# Nanobody variants against an XRE family transcriptional regulator

The surface this nanobody covers combines a helical face near the target's N terminus with a loop from much later in the chain. The target is an XRE family transcriptional regulator from Enterobacterales.

Target sequence: MSISQGDKLALIRDSERLTKQQLVDLVGLNYTTYHGYERDKSRMTLDSAIKIFGHPRFHKYQDWFMYDRTDPSRGQIAPALAHNGPEKTQSDHSEKQTG

Starting nanobody: EVQLLESGGGEVQPGGSLRLSCAASGFTFSSYAMSWYRQAPGKQREWVSVIVDSGRTIYAESVKGRFTISRDNAKNTLYLQMSSLRAEDTAVYYCARQTGLLGPSGVDSWGQGTLVTVKP

Modelled complex:
Amino acid sequence: MSISQGDKLALIRDSERLTKQQLVDLVGLNYTTYHGYERDKSRMTLDSAIKIFGHPRFHKYQDWFMYDRTDPSRGQIAPALAHNGPEKTQSDHSEKQTG
Amino acid sequence: EVQLLESGGGEVQPGGSLRLSCAASGFTFSSYAMSWYRQAPGKQREWVSVIVDSGRTIYAESVKGRFTISRDNAKNTLYLQMSSLRAEDTAVYYCARQTGLLGPSGVDSWGQGTLVTVKP
């Protein structure tokens, strides 16, 4: 099962504890354009994807966003779904696409 | 020990509604993402919805607009409000503690399930 690109972006942003405005300021996107991506109102352009996943803070989610895959040995992870789990952070627990 | 107990399943006519509940114990409920899954006879268990600790909700395309996931952290309870039910919604519904990637491999605890039957 896969989720939409917009839902994936929202999960990544939630995992980083960012508002939409903070995210667009970090990566150099227009707010209204990004808002449309999260709502699945417009397709994300290649230029926008490069701006987001080329940024050091979001690069780690690239494989998950693009391919539903993780590779902890290369630092590629899924976004944490919660910040208050038993290990204090779920970002250290990467998931495989095998399942 | 982690326990997840579903309730609220039953038989319903097409177009009907049901509310599922999942009572959670043995862990800090508010600290976890929680999901609903379902398994129809002869099919693989499929993800239905997730609610993360921040309250964000995400749904499988097949249930968007018809199902609503929610949680009450004071009561350690997860809910699934199902409306506009269809025959293809017939399945055993499972409460799940979601700790990793969405999908069954990211679940570390399952409930026993509650049967929902939508009559043809």
């Amino acid at each position: 099962m896969s989720i939409s690109q917009g839902d994936k972006l929202a999960l990544i942003r939630d995992s980083e504890r960012l508002t939409k405005q903070q995210l667009v300021d970090l990566v150099g996107l227009n707010y209204t354009t990004y808002h449309g991506y999260e709502r699945d109102k417009s397709r994300m352009t290649l230029d926008s994807a490069i701006k987001i996943f080329g940024h050091p803070r979001f690069h780690k989610y690239q494989d998950w966003f693009m391919y539903d895959r993780t590779d902890p040995s290369r630092g590629q992870i899924a976004p944490a779904l919660a910040h208050n789990g038993p290990e204090k952070t779920q970002s250290d627990h990467s998931e495989k696409q095998t399942g | 020990e982690v326990q997840l107990l579903e309730s609220g399943g039953g038989e319903v006519q097409p177009g009907g509604s049901l509310r599922l509940s999942c009572a959670a114990s043995g862990f800090t409920f508010s600290s976890y993402a929680m999901s609903w899954y379902r398994q129809a006879p002869g099919k693989q268990r499929e993800w239905v919805s997730v609610i993360v600790d921040s309250g964000r909700t995400i749904y499988a395309e097949s249930v968007k607009g018809r199902f609503t996931i929610s949680r009450d952290n004071a009561k350690n309870t997860l809910y699934l409000q199902m409306s506009s039910l269809r025959a293809e919604d017939t399945a055993v519904y499972y409460c799940a503690r979601q700790t990793g990637l969405l999908g069954p491999s990211g679940v570390d605890s399952w409930g026993q399930g509650t049967l929902v039957t939508v009559k043809p």

Nothing here is measured at the bench: every structure and every outcome is a computed prediction. Numbering runs sequentially along each chain, not by an antibody scheme.

At the start, binder Ala33, Val52 and Gln98 gather around target Leu81 in the loop. Binder Arg56 and Ile58 lie against the helix, while binder Trp47 and Leu102 meet target Ile3.

## Design 1: leucine 101 to glutamate, serine 105 to leucine

In CDR3, Leu101 only grazes target Trp64 and Ala78, and Ser105 has no consistent partner. Relative to the start, the pair of mutations is predicted to favor complex formation, and this becomes the current lead. Glu101 also brushes target Thr70, while Leu105 stays unengaged. These contacts neither explain the gain nor assign it to one mutation.

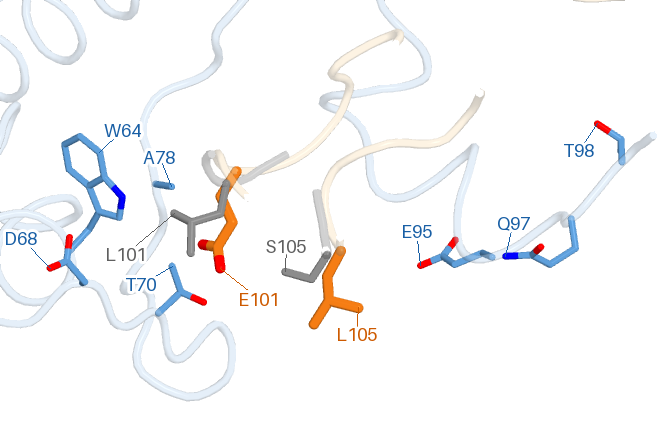
Leucine 101 to glutamate and serine 105 to leucine near target Trp64, Thr70 and Ala78, with old side chains gray, new ones orange and target residues blue. Dashes in these pictures mark polar contacts in a single prediction; a bond that most other predictions lack is treated as absent in the text.

## Design 2: aspartate 53 to valine

Asp53 in CDR2 rests on target Ala82 and His83 and hydrogen bonds to the latter's backbone. Valine strengthens predicted binding and is carried forward. It stays against His83 as the pose shifts: binder Val52 reaches target Asp14, and binder Arg56 trades its salt bridge to Asp14 for one to target Asp7, bonds to the backbone of target Glu38 and leaves the like-charged target Arg13. The benefit may come from this rearrangement.

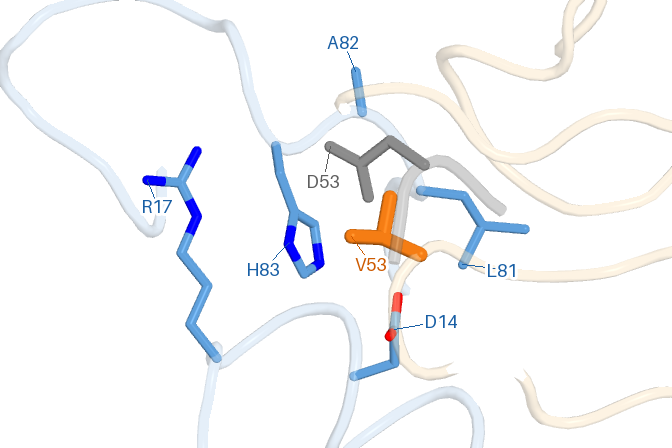
Aspartate 53 to valine, with target Asp14, Ala82 and His83.

## Design 3: glutamine 98 to threonine, glutamate 101 to isoleucine

In the current lead's CDR3, Gln98 skims target Leu81 and Ala82, and Glu101 leans on target Ala78. With both mutations, the modelled complex seems far more loosely bound, so neither is kept. Thr98 meets Leu81 and Ile101 adds target Trp64, but the Val52 and Arg56 contacts the binder gained in design 2 disappear. That loss may outweigh the new packing, though neither mutation can be singled out.

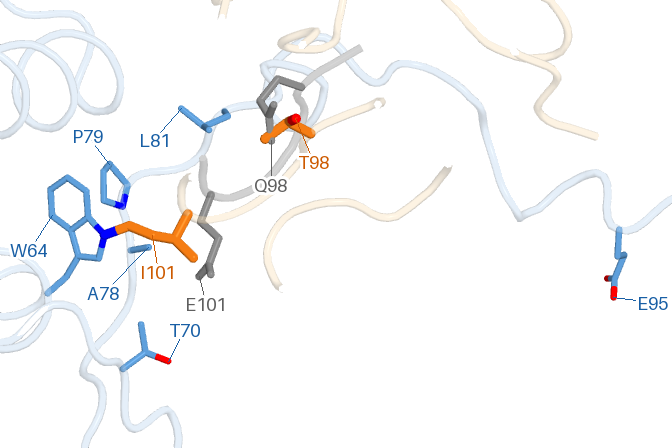
Glutamine 98 to threonine and glutamate 101 to isoleucine, with target Trp64, Ala78 and Leu81.

## Design 4: leucine 102 to aspartate

Leu102 in CDR3 sits against target Met1 and Ile3. When aspartate is introduced, predicted binding declines sharply, and leucine stays. The variant cannot be placed reliably, so there are no contacts to read. A carboxylate probably pays heavily for shedding water beside these hydrophobic side chains.

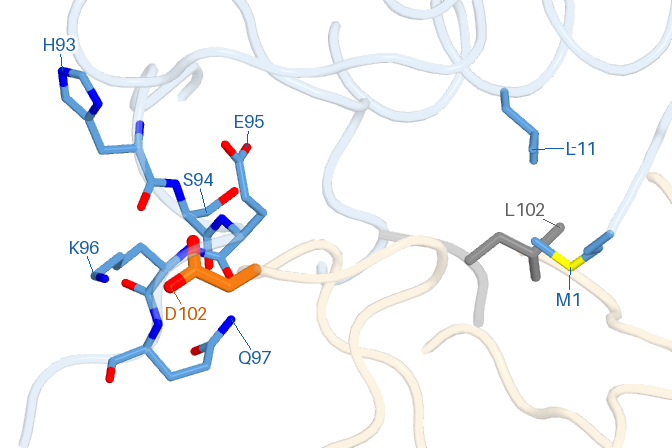
Leucine 102 to aspartate, overlaid on the earlier design's pose near target Met1 and Leu11.

## Design 5: tyrosine 32 to alanine, glycine 103 to arginine

Tyr32 in CDR1 covers target Ala82, and Gly103 in CDR3 just reaches target Met1. In this variant, predicted recognition is much poorer, and the lead stands. Ala32 hardly meets Ala82, Arg103 finds no lasting partner, and the pose moves, returning binder Arg56 to target Arg13 and Asp14. Losing either the ring's packing or the glycine's flexibility could be responsible.

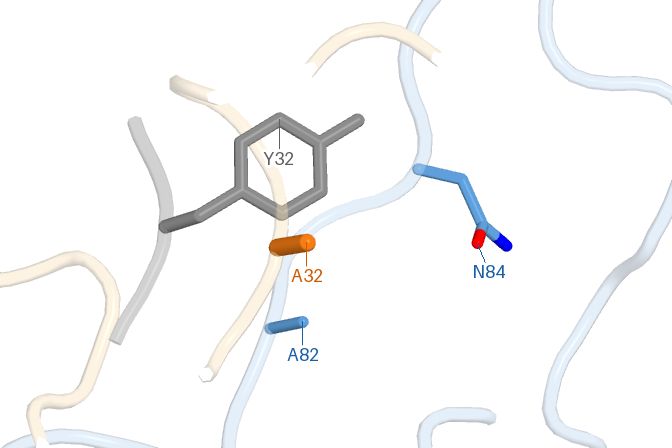
Tyrosine 32 to alanine, with target Ala82 and Asn84.

## Design 6: valine 52 to lysine

Val52 in CDR2 touches target Asp14 and Leu81. Relative to the current lead, lysine is predicted to strongly disfavor complex formation and is dropped. It keeps both neighbours and even forms a salt bridge with Asp14, but the binder shifts. I suspect the ion pair cannot repay the cost of fitting a long, charged side chain beside Leu81.

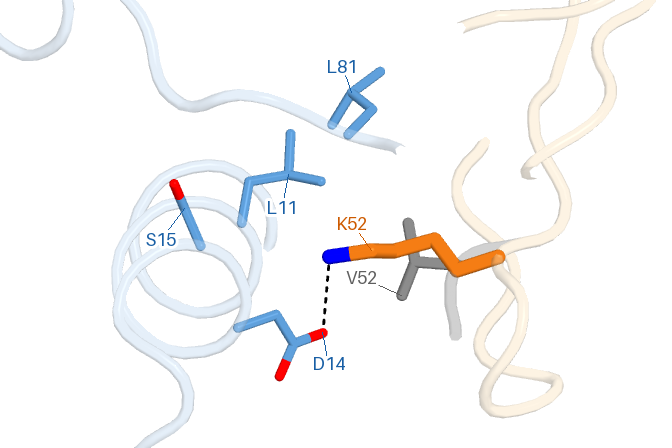
Valine 52 to lysine, with target Leu11, Asp14 and Leu81.

## Design 7: serine 54 to aspartate, arginine 56 to glutamine

In CDR2, Ser54 hydrogen bonds to target Asp14, while Arg56 forms salt bridges with target Asp7 and Glu38 and lies over target Ala10. The double mutation weakens predicted binding and is set aside. Both new residues make only glancing contacts. Losing the bonds to these acidic residues is the likely cost, although the two effects cannot be separated.

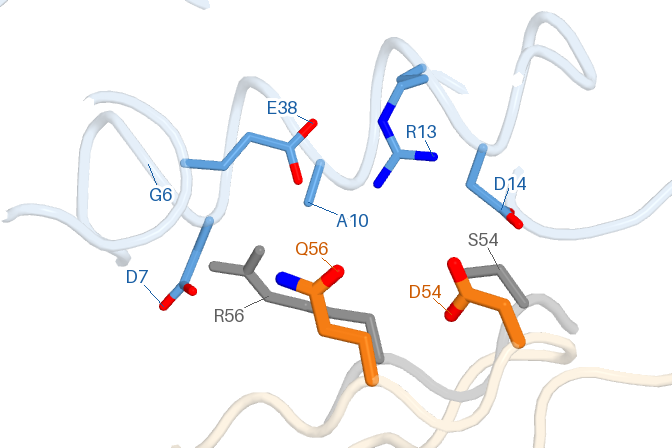
Serine 54 to aspartate and arginine 56 to glutamine, with target Asp7, Arg13, Asp14 and Glu38.

## Design 8: leucine 102 to tyrosine

Binder Leu102 still rests on target Met1 and Ile3. With tyrosine, the computed complex seems much more loosely bound, so the lead is unchanged. The ring keeps both contacts and adds target Trp64, but the pose shifts and binder Val52 and Arg56 lose contacts on the helical face. The polar hydroxyl may be hard to accommodate in the lead's pose.

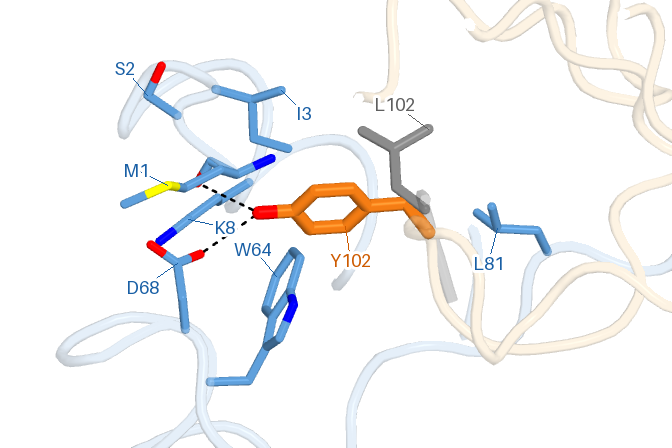
Leucine 102 to tyrosine, with target Met1, Ile3 and Trp64.

## Design 9: threonine 99 to methionine

Thr99 in CDR3 makes backbone-to-backbone hydrogen bonds with target Leu81 and Ala82 and packs against the latter. When methionine is introduced, predicted binding declines, and threonine is retained. Those contacts all survive, and binder Tyr32 gains a hydrogen bond to target Asn84, so the contacts do not explain the result.

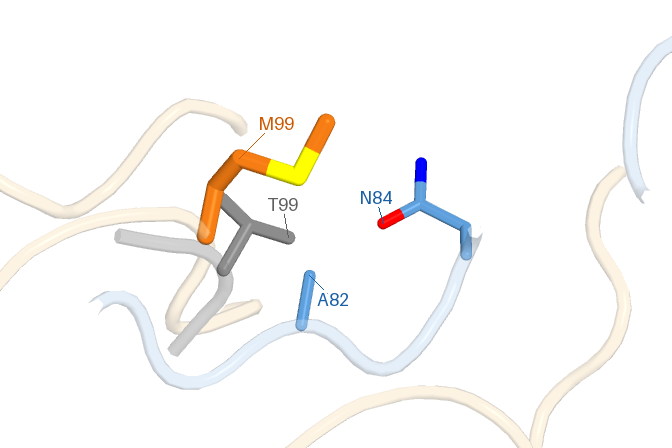
Threonine 99 to methionine, with target Ala82 and Asn84.

## Design 10: threonine 99 to glycine, glutamate 101 to leucine

Binder Thr99 pairs with the target loop's backbone, and binder Glu101 touches target Ala78. In this variant, predicted recognition is far poorer, and both mutations are discarded. Leu101 keeps Ala78, but Gly99 loses the backbone bonds, binder Gly100 loses its own to target Leu81, and binder Val52 leaves target Asp14. Glycine may make CDR3 too flexible, though it is not tested alone.

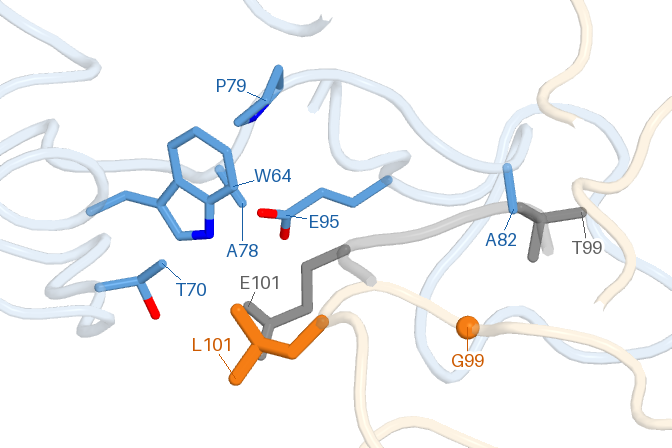
Threonine 99 to glycine and glutamate 101 to leucine, with target Ala78 and Ala82.

## Design 11: valine 53 to histidine

Val53 in CDR2 lies against target His83. Relative to the current lead, histidine is predicted to disfavor complex formation, so valine remains. His53 hydrogen bonds to target Asp14 instead, and in the altered pose binder Ser31 and Tyr32 pack against His83. A compact, nonpolar side chain seems to suit this spot better.

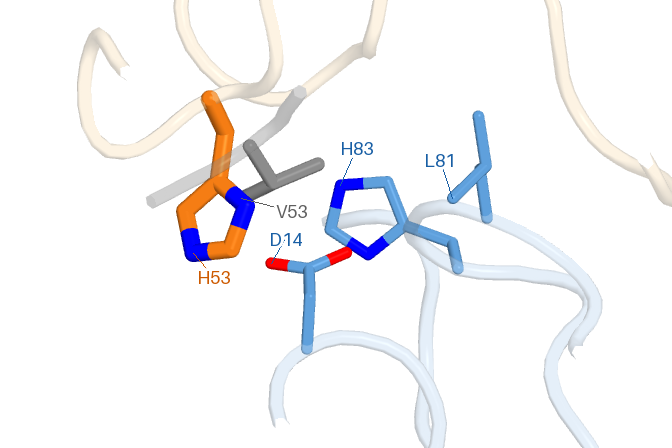
Valine 53 to histidine, with target Asp14, Leu81 and His83.

## Design 12: arginine 56 to tyrosine

Arg56 in CDR2 pairs with target Asp7 and Glu38 and covers target Ala10. Tyrosine strengthens predicted binding, giving a new lead. It packs against Asp7 and Ala10, hydrogen bonds to Asp7 and preserves the bond to the Glu38 backbone. Positive charge appears dispensable here, perhaps because a rigid ring supplies packing and hydrogen bonding with less flexibility to give up.

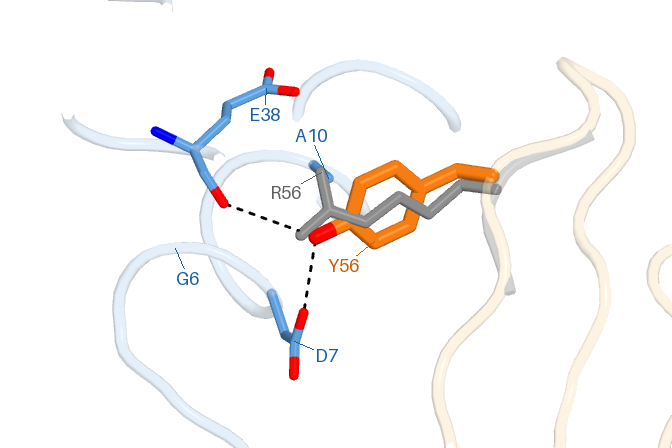
Arginine 56 to tyrosine, with target Asp7, Ala10 and Glu38.

## Design 13: leucine 102 to phenylalanine

In the current lead, binder Leu102 contacts target Met1, Ile3 and Leu11. With phenylalanine, the modelled complex seems about as tightly bound, and leucine is kept. The ring meets the same residues, and binder Gln98 settles against target Leu81. The patch apparently accepts a larger hydrophobe, which points to the hydroxyl in design 8, although that design has a different parent.

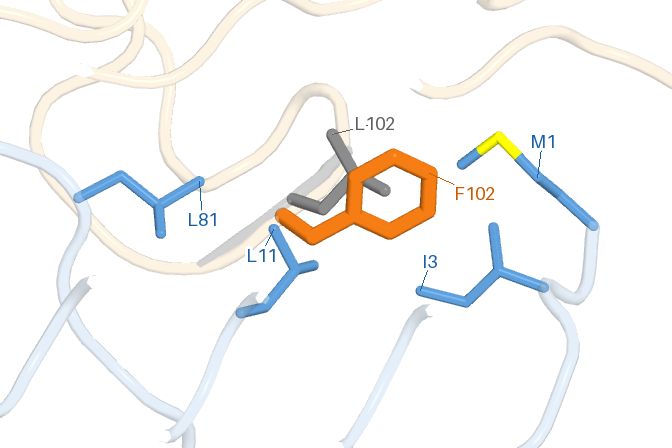
Leucine 102 to phenylalanine, with target Met1, Ile3 and Leu11.

## Design 14: leucine 102 to asparagine

Here an amide of similar size replaces the leucine on target Met1, Ile3 and Leu11. When it is introduced, predicted binding falls steeply, and the lead holds. Asn102 makes no stable contact, the pose shifts, and binder Thr99 and Gly100 lose backbone bonds to target Ala82 and Leu81, respectively. Hydrophobic anchoring here probably helps hold the rest of CDR3 in place.

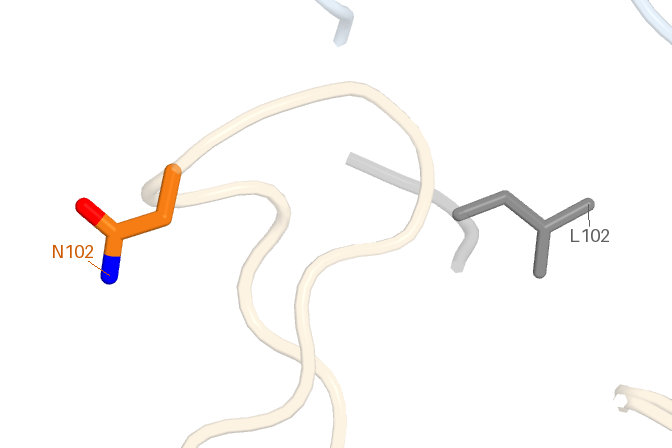
Leucine 102 to asparagine, with the old binder overlaid on the new pose and no target residue near enough to draw.

## Design 15: glutamate 101 to leucine

Glu101 in CDR3 rests on target Ala78. With the starting leucine restored, predicted recognition is essentially intact, and the lead keeps glutamate. Leu101 adds target Trp64 and the backbone of binder Val53 bonds to target Asp14, while CDR3 loses some backbone pairing. These changes may cancel. The tolerance hints that the partner mutations matter more in designs 1 and 10, though the backgrounds differ.

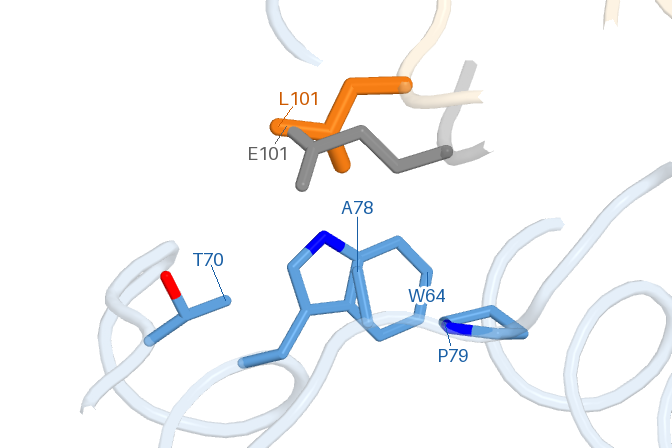
Glutamate 101 to leucine, with target Trp64, Thr70 and Ala78.

## Design 16: alanine 33 to isoleucine

Ala33 in CDR1 nestles against target Leu81, and their backbones hydrogen bond. Relative to the current lead, isoleucine is predicted to heavily disfavor complex formation and is not adopted. No trustworthy pose emerges. Most likely the branched side chain cannot fit where the backbones approach so closely.

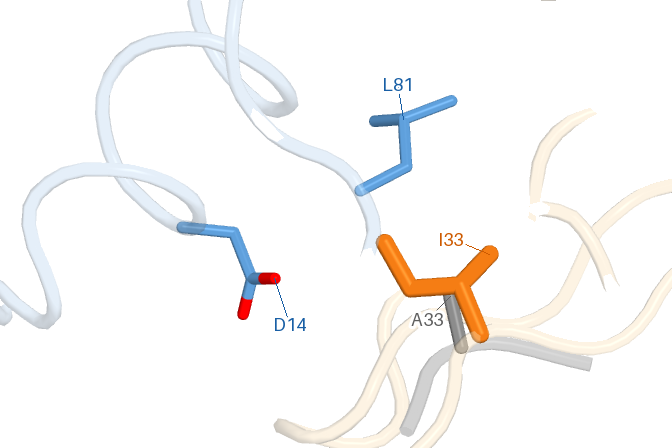
Alanine 33 to isoleucine, with target Asp14 and Leu81.

## The final design and what the target wants

The best overall is design 12, predicted to bind far better than the start. It carries aspartate 53 to valine, arginine 56 to tyrosine, leucine 101 to glutamate and serine 105 to leucine.

Final sequence: EVQLLESGGGEVQPGGSLRLSCAASGFTFSSYAMSWYRQAPGKQREWVSVIVVSGYTIYAESVKGRFTISRDNAKNTLYLQMSSLRAEDTAVYYCARQTGELGPLGVDSWGQGTLVTVKP

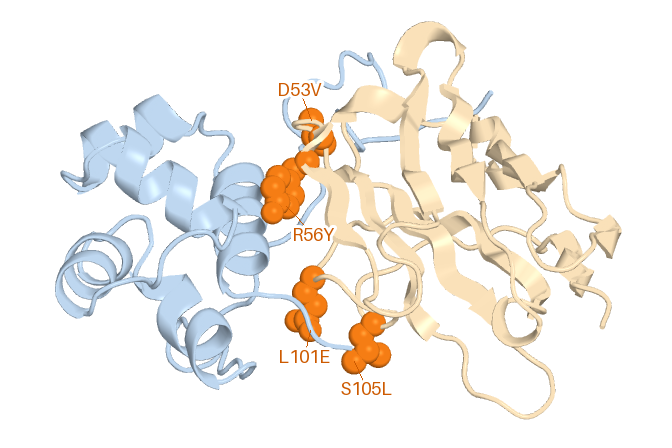
The whole final complex, with the target pale blue, the binder pale orange and side chains that differ from the start as orange spheres.

Along the target loop from Leu81 to His83, the predictions favor close backbone pairing through binder Ser31, Ala33, Thr99 and Gly100. They prefer compact side chains around it: alanine at 33, valine at 52 and 53, and threonine at 99. Binder Tyr32 adds packing against target Ala82.

On the helical face, they favor tyrosine at binder position 56, which both packs and hydrogen bonds, supported by binder Ser54 and Ile58. Target Met1, Ile3 and Leu11 call for a fully hydrophobic leucine or phenylalanine at binder position 102, with framework Trp47 sharing the patch. Position 101 accepts glutamate or leucine.

The predictions argue against polar groups at binder position 102, bulk at 33, lysine at 52, aspartate or histidine at 53, and methionine or probably glycine at 99. An added contact is a poor guide by itself, since several designs gain one and still fare worse, often with a disturbance elsewhere in the interface.